# Designing a nanobody against a DUF4440 domain-containing protein

The target is a DUF4440 domain-containing protein: MNNDSTVIKELEAQRYLAMRQGDLPAFERLSHPQLTYVHSNGVQDSLSSYLSKCRDGLYVYHRIDHLIHQVRCSGDTALVFGEMSADITSHGVAKTIHNRTLTVWVKAGLQWQFFAYHPTPMAKPSAL

The starting nanobody, numbered sequentially along its chain, is: QVQLVESGGGSVQAGGSLRLSCAASGNVGSINAIGWFRQAPGKEREGVAALNTGTLKAYYADSVKGRFTVSLDNAKNTVYLQMNSLKPEDTALYYCAAAKELVSSGFRDPKLYDYWGQGTQVTVSA

Predicted starting complex, target first:
């Protein structure tokens, strides 16, 4: 595992922790100003609209679990393939989500920055 | 090749504050950590703080915990050392240093750092 992969795994964990804690300054510090955040229902937010909706209580994360399957680093770009599961309140509606995820990090200057998020809803896991 | 320039040093009375800047230029994308060191006359250079710029994790020597804070302004390629509640024993020439590798609890080892600035003087009067 190279230096960049270790960094990216730590940053991915920090991002989910910031979301769970409602720590919007931490989330903003991790993020590229031109962030594109796609939700599992297809709604797209910018960094500013995502933060505004979190401030207004329209996105609240009560539980987040995540798993990293793979980090692929190429130059100044890192792709994180994984899964997440969360209990959320979205626009006042409580729900549980399960997503296969792609997260993109880019290094600009000294910092890797969260650049894009694109989930795909998962079918429920089968009972074995 | 990375160049580091410190600024913000000066004289202040005990209890005062200063903010040091470490501006990085050149191949800054190769850097994964910025550390702050200080050296008083007749003493060994000592590490006081560091920031893993990739992970945003900070480390502090026990002598400065709670008083010093590191931060990053990525738009300016600049790391800051905010120094509060300054004491006469903080008087030193302060250096920033950059590492290609992440640092850890061993952040105070100067051998981990690949590039060094020329230093900025901090003087704290009793």
């Amino acid at each position: 595992m190279n230096n960049d992969s270790t960094v990216i795994k730590e940053l991915e964990a920090q991002r989910y922790l910031a979301m769970r804690q409602g720590d919007l300054p931490a989330f903003e510090r991790l993020s590229h100003p031109q962030l594109t955040y796609v939700h599992s229902n297809g709604v797209q937010d910018s960094l500013s609209s995502y933060l505004s909706k979190c401030r207004d209580g329209l996105y609240v994360y009560h539980r987040i679990d995540h798993l990293i399957h793979q980090v692929r680093c190429s130059g100044d770009t890192a792709l994180v393939f994984g899964e997440m599961s969360a209990d959320i309140t979205s626009h006042g509606v409580a729900k549980t989500i399960h997503n296969r995820t792609l997260t993109v990090w880019v290094k600009a200057g000294l910092q890797w920055q969260f650049f894009a998020y694109h989930p795909t809803p998962m079918a429920k896991p089968s009972a074995l | 090749q990375v160049q580091l320039v410190e600024s913000g040093g000066g004289s202040v009375q005990a209890g005062g504050s200063l903010r040091l800047s470490c501006a990085a230029s050149g191949n800054v994308g190769s850097i994964n950590a910025i550390g702050w060191f200080r050296q008083a006359p007749g003493k060994e250079r000592e590490g006081v703080a560091a920031l893993n710029t990739g992970t945003l994790k900070a480390y502090y020597a026990d002598s400065v915990k709670g008083r010093f804070t590191v931060s990053l302004d990525n738009a300016k390629n600049t790391v800051y050392l905010q120094m509060n509640s300054l004491k006469p024993e903080d008087t030193a020439l302060y250096y920033c240093a950059a590492a290609k590798e992440l640092v850890s609890s061993g952040f105070r080892d100067p051998k981990l750092y690949d590039y060094w600035g020329q230093g900025t003087q901090v003087t704290v009067s009793a």

Every structure and binding outcome described here is computed rather than measured.

Mutant 1. In the starting design, our first parent sequence, G54 in CDR2 grazes target V7, L11, L110 and W112, while E101 in CDR3 hydrogen-bonds to target N3. Does G54F/E101Y make the association less stable? Prediction: Yes, far less stable. The binder has no reliable placement on the target. A phenyl ring may be too big for the space around glycine, though either replacement could be responsible.

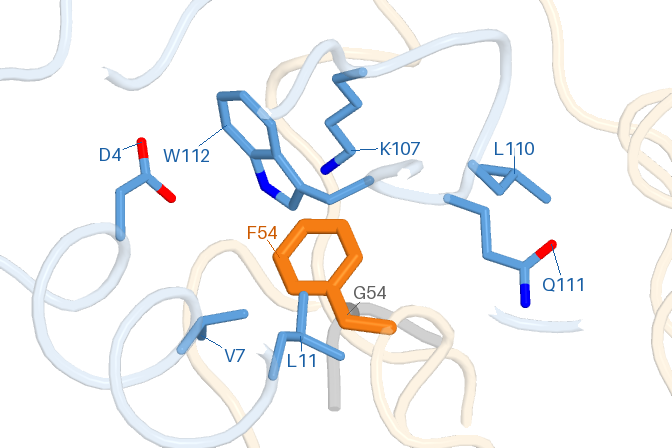
G54F near target V7, L11, L110 and W112, with the old side chain gray, the new one orange and target residues blue. Dashes in these pictures mark polar contacts in a single prediction; the text follows the consensus of the predictions, so the two can differ.

Mutant 2. G54V/E101R changes the same glycine and the same partner of target N3. What does it do to binding? Prediction: It erodes binding severely. Again no dependable complex emerges. Branched valine may crowd position 54, or reversing the charge at 101 may be costly.

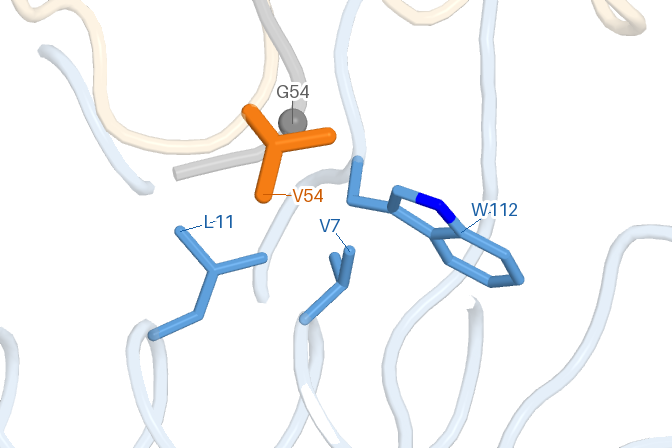
G54V beside target V7, L11 and W112.

Mutant 3. G54Y/L102K alters that glycine along with a CDR3 leucine resting against target N3 and V7. True or false: this costs the binder some binding? Prediction: True, a great deal is lost. The bound arrangement is uncertain. Tyrosine may be too bulky, and charged lysine is plausibly a poor neighbor for the target's hydrophobic V7.

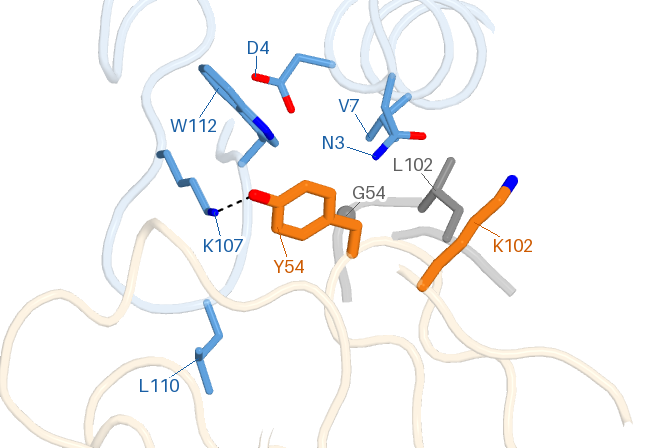
G54Y/L102K with target N3, V7, L110 and W112.

Mutant 4. Binder N32 in CDR1 brushes target N3 and K107, while T53 in CDR2 lies against target L110 and hydrogen-bonds to its backbone. Does binding get worse or better with N32S/T53D? Prediction: Much worse, most likely. There is no trustworthy complex to inspect, but pressing a charged aspartate against leucine could be unfavorable.

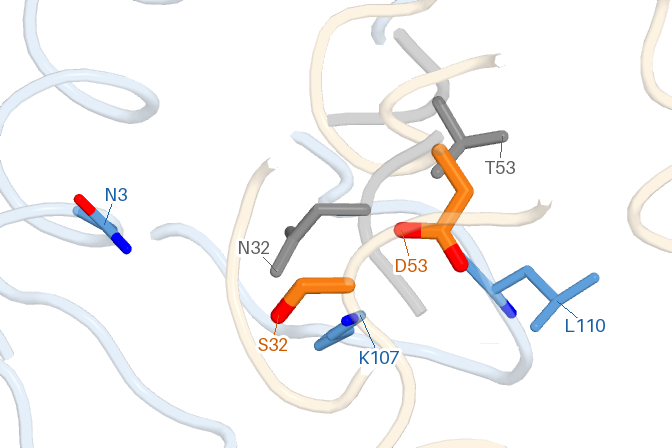
N32S/T53D with target N3, K107 and L110.

Mutant 5. Binder V28 in CDR1 sits against target G109, and N32 lightly contacts target N3 and K107. What happens when the binder carries V28F/N32S? Prediction: Binding probably deteriorates. F28 reaches target L110 as well as G109, and S32 hydrogen-bonds to target N3, but binder E101 loses its own bond to N3. That exchange may be unfavorable, although the contacts offer no clear explanation.

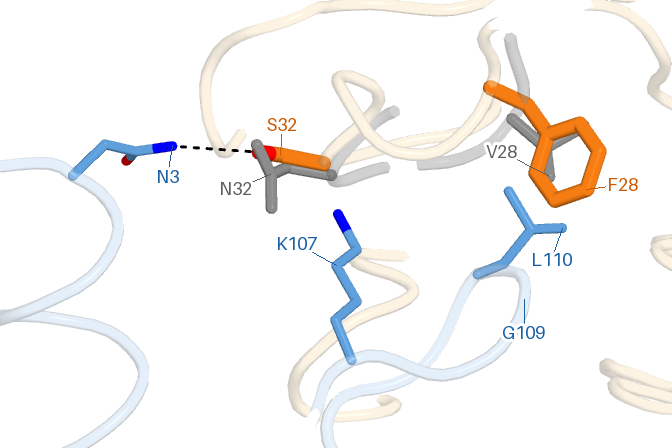
V28F/N32S with target N3, K107, G109 and L110.

Mutant 6. Binder I31 and T53 both lean on target L110. I31 also makes a backbone hydrogen bond to target K107, and T53 bonds to the L110 backbone. Is it true that I31V/T53P would impair recognition? Prediction: Not true; recognition stays about steady. Those hydrogen bonds disappear, yet V31 and P53 still contact L110, suggesting that nonpolar contact matters more here. The parent sequence stays unchanged.

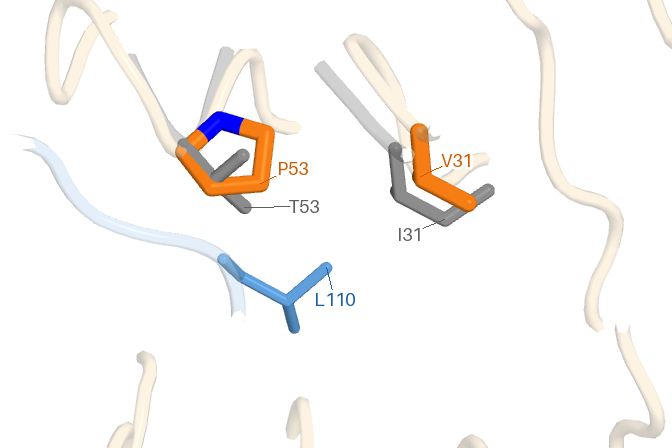
I31V/T53P around target L110.

Mutant 7. The backbones of binder G29 and T55 hydrogen-bond to target K107 and Q14, respectively, and T55 also rests on target V7 and E10. Does G29D/T55W make the association less stable? Prediction: Yes, it becomes less stable. The binder cannot be placed with confidence. CDR1 may need glycine's flexibility, or tryptophan may be too large to lie against the target helix.

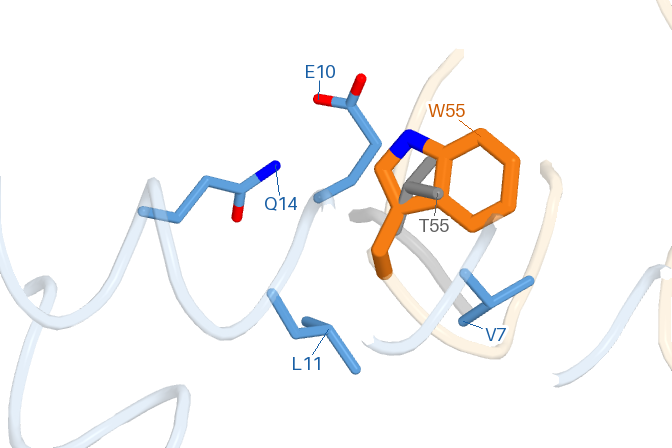
T55W beside target V7, E10, L11 and Q14.

Mutant 8. Binder S30 has no consistent target contact, and G54 only skims target V7, L11, L110 and W112. Briefly, how does S30K/G54A change binding? Prediction: It boosts binding. K30 grazes target K107, while A54 keeps glycine's light contacts and adds target Q111. A methyl group may fill space too tight for larger side chains, though K30 could also contribute. Both replacements enter the parent sequence.

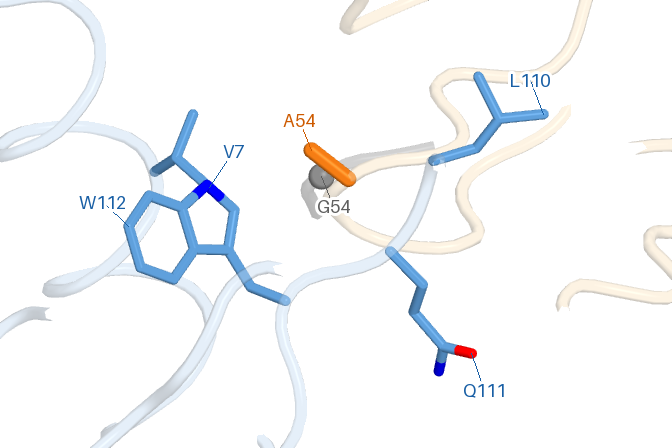
G54A with target V7, L110, Q111 and W112.

Mutant 9. Binder A54 sits loosely among target V7, L11 and L110 through W112, while L102 now rests on target V7. True or false: A54S/L102I costs some binding? Prediction: False; it gains a great deal. S54 fits against target L11 and W112 and hydrogen-bonds to the W112 backbone. I102 keeps the V7 contact and adds a backbone hydrogen bond to target N3. Elsewhere, binder N32 bonds to target D4, and the T53 backbone to target Q111. Serine seems small enough to fit while offering a useful hydroxyl, but its effect cannot be separated from isoleucine's. This mutant becomes the parent sequence.

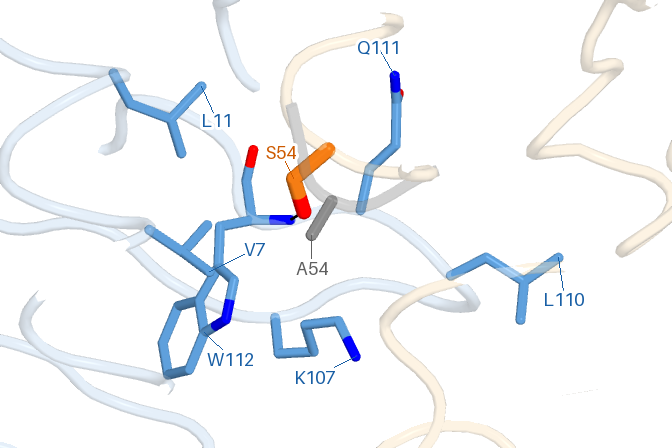
A54S among target V7, L11, Q111 and W112.

Mutant 10. Binder N32 now hydrogen-bonds to target D4, while T55 contacts target E10 and L11 and bonds through its backbone to Q14. Is binding worse or better with N32D/T55I? Prediction: Worse, most likely. D32 forms a salt bridge with target K107 and a hydrogen bond to N3, but sits near negatively charged D4. I55 keeps threonine's contacts and adds target V7. Binder S54 gains a backbone bond with target L110, and binder L56 settles against target Q111. However, S54 loses its L11 contact and W112 bond, and binder T53 its Q111 bond, so isoleucine may be shifting CDR2 unfavorably.

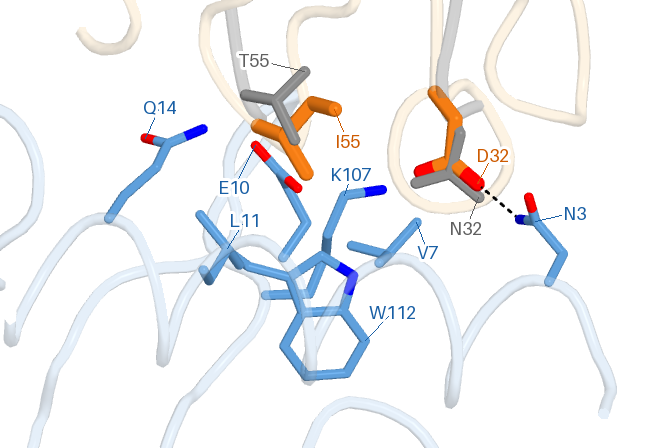
N32D/T55I with target N3, V7, E10, L11, Q14 and K107.

Mutant 11. In the parent sequence, N32 bonds to target D4, and L56 in CDR2 just reaches target R29 and Q111. What happens to binding with N32D/L56R? Prediction: It probably improves. D32 again pairs with target K107 and N3, and R56 hydrogen-bonds to target Q111. These gains appear to outweigh the nearby like charges, target D4 and R29, and the loss of binder T53's bond to Q111, L72's contact with Q111 and S54's with L11. N32D also appears in mutant 10, so it does not ensure a gain. Both replacements join the parent sequence.

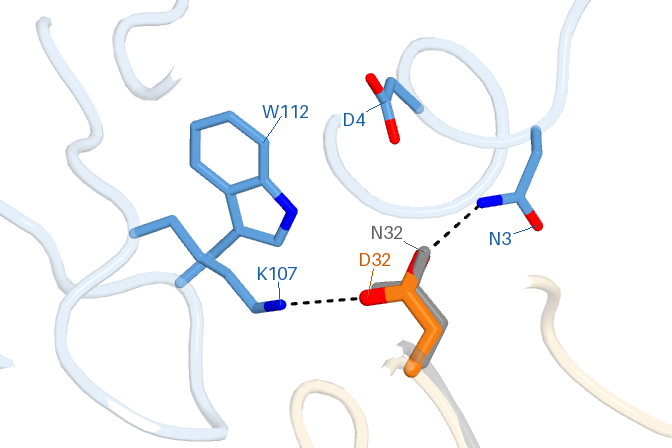
N32D with target N3, D4, K107 and W112.

Mutant 12. Binder D32 engages target K107 and N3, while I102 contacts target V7 and bonds through its backbone to N3. Is it true that D32S/I102Y would impair recognition? Prediction: True, recognition is impaired. S32 only brushes target N2. Y102 spreads over target N2, N3, D4 and V7, hydrogen-bonding to D4 and W112. Binder T53 and L72 regain contact with target Q111, but binder T55, R56 and E101 lose their respective interactions with Q14, Q111 and N3. Those losses and the missing salt bridge may outweigh tyrosine's additions.

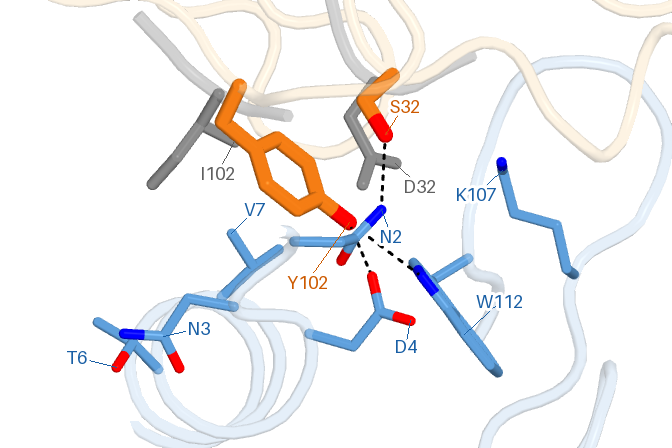
D32S/I102Y with target N2, N3, D4, V7, K107 and W112.

Mutant 13. Binder T53 and S54 lie against target L110 and W112, respectively, each hydrogen-bonding to its partner's backbone. Does T53S/S54G make the association less stable? Prediction: Yes, much less stable. S53 preserves threonine's interactions, whereas G54 loses W112 and merely skims target V7, L11 and L110. New contacts from binder T55 to target V7, and from R56 and L72 to target Q111, do not compensate. Removing the side chain at 54 is the likelier cause.

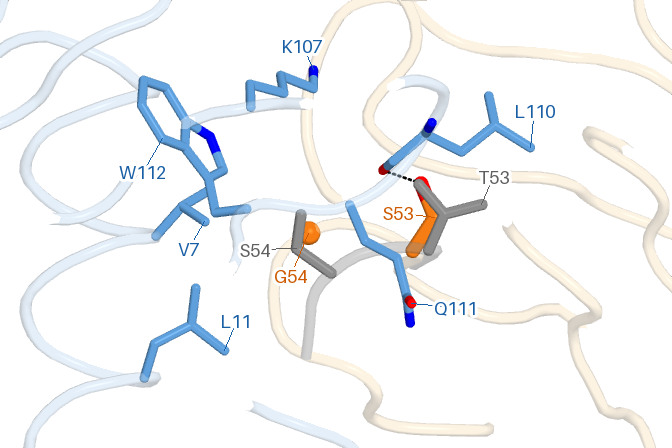
T53S/S54G among target V7, L11, L110 and W112.

Mutant 14. S54R/I102V changes the serine bonded to target W112 and the isoleucine touching target N3 and V7. In short, how does binding respond? Prediction: It erodes sharply. No convincing bound arrangement emerges. Valine is a modest change from isoleucine, so the stronger suspect is arginine, at a position that seems short of room.

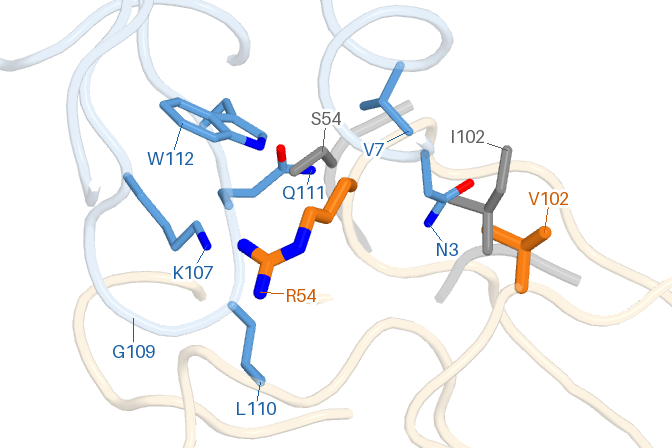
S54R/I102V with target N3, V7, L110 and W112.

Mutant 15. Binder V28 rests on target G109, while I102 contacts target V7 and bonds to N3. True or false: V28Y/I102N sacrifices some binding? Prediction: True, some is lost. Y28 touches target G109 and L110, but N102 only grazes N3 and V7, and framework residue N74 no longer lies against target Q111. Polar asparagine probably suits V7 poorly, although the ring at 28 may also hurt, as it may in mutant 5.

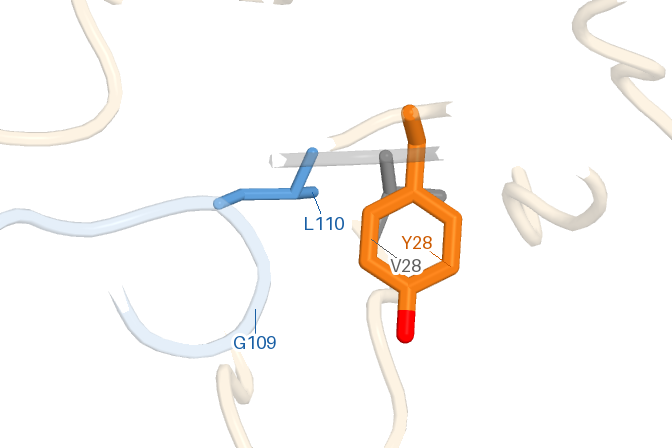
V28Y beside target G109 and L110.

Mutant 16. Binder G29 bonds through its backbone to target K107, and S54 bonds to the backbone of target W112. Does G29D/S54T make binding worse or better? Prediction: Far worse, most likely. The binder's position is unresolved. Threonine keeps a hydroxyl, but its extra methyl may crowd the site. G29D also occurs in the unresolved mutant 7, so either replacement could be responsible.

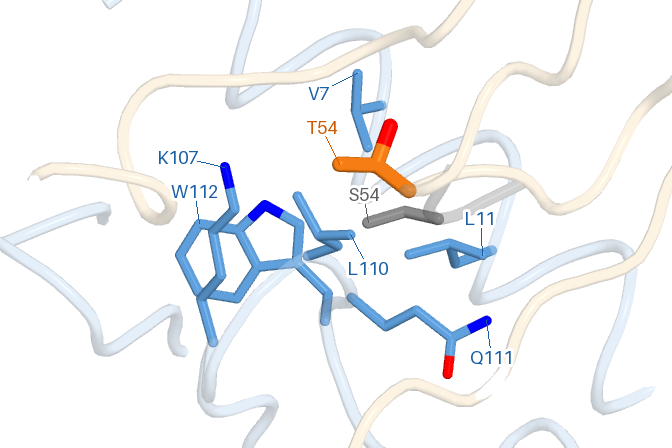
S54T among target V7, L11, L110 and W112.

The best design overall is mutant 11, which carries S30K/N32D/G54S/L56R/L102I relative to the start. Its interface is confidently modelled, and it is predicted to bind far better than the starting nanobody.

Its sequence is: QVQLVESGGGSVQAGGSLRLSCAASGNVGKIDAIGWFRQAPGKEREGVAALNTSTRKAYYADSVKGRFTVSLDNAKNTVYLQMNSLKPEDTALYYCAAAKEIVSSGFRDPKLYDYWGQGTQVTVSA

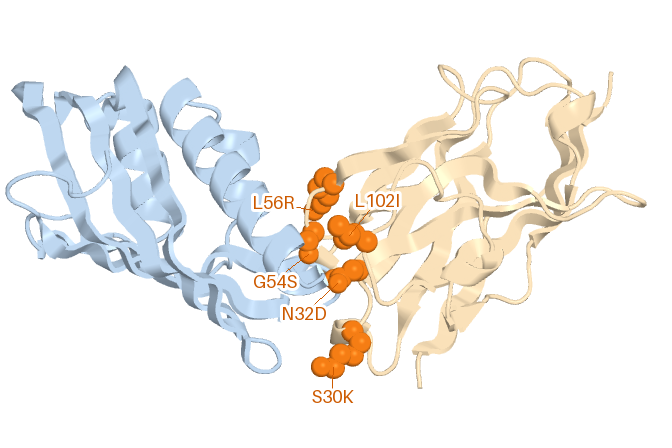
The final complex, with the target pale blue, the binder pale orange and side chains that differ from the start as orange spheres.

What does this target want from a binder? The predictions favor one that grips the target's K107 to W112 turn and the neighboring helix from N3 to Q14. Replacements always came in pairs, so preferences at single positions are inferences. The clearest is serine at binder position 54, small yet able to bond to the target's W112 backbone. The predictions also favor isoleucine at 102 against target V7, threonine at 55 against the helix, and aspartate at 32 together with arginine at 56, engaging target K107 and Q111. Binder positions 31 and 53 suit uncharged side chains that contact target L110. Framework residues L72 and N74, never varied, support the same turn through packing and hydrogen bonds to its backbone.

The predictions disfavor bulky or branched residues at binder position 54, as well as a return to glycine. They also suggest caution with aspartate at 29 or 53, aromatic rings at 28, larger hydrophobic residues at 55, and lysine, asparagine or tyrosine at 102. A side chain that adds contacts can still accompany weaker predicted binding, so check what the rest of the interface gives up.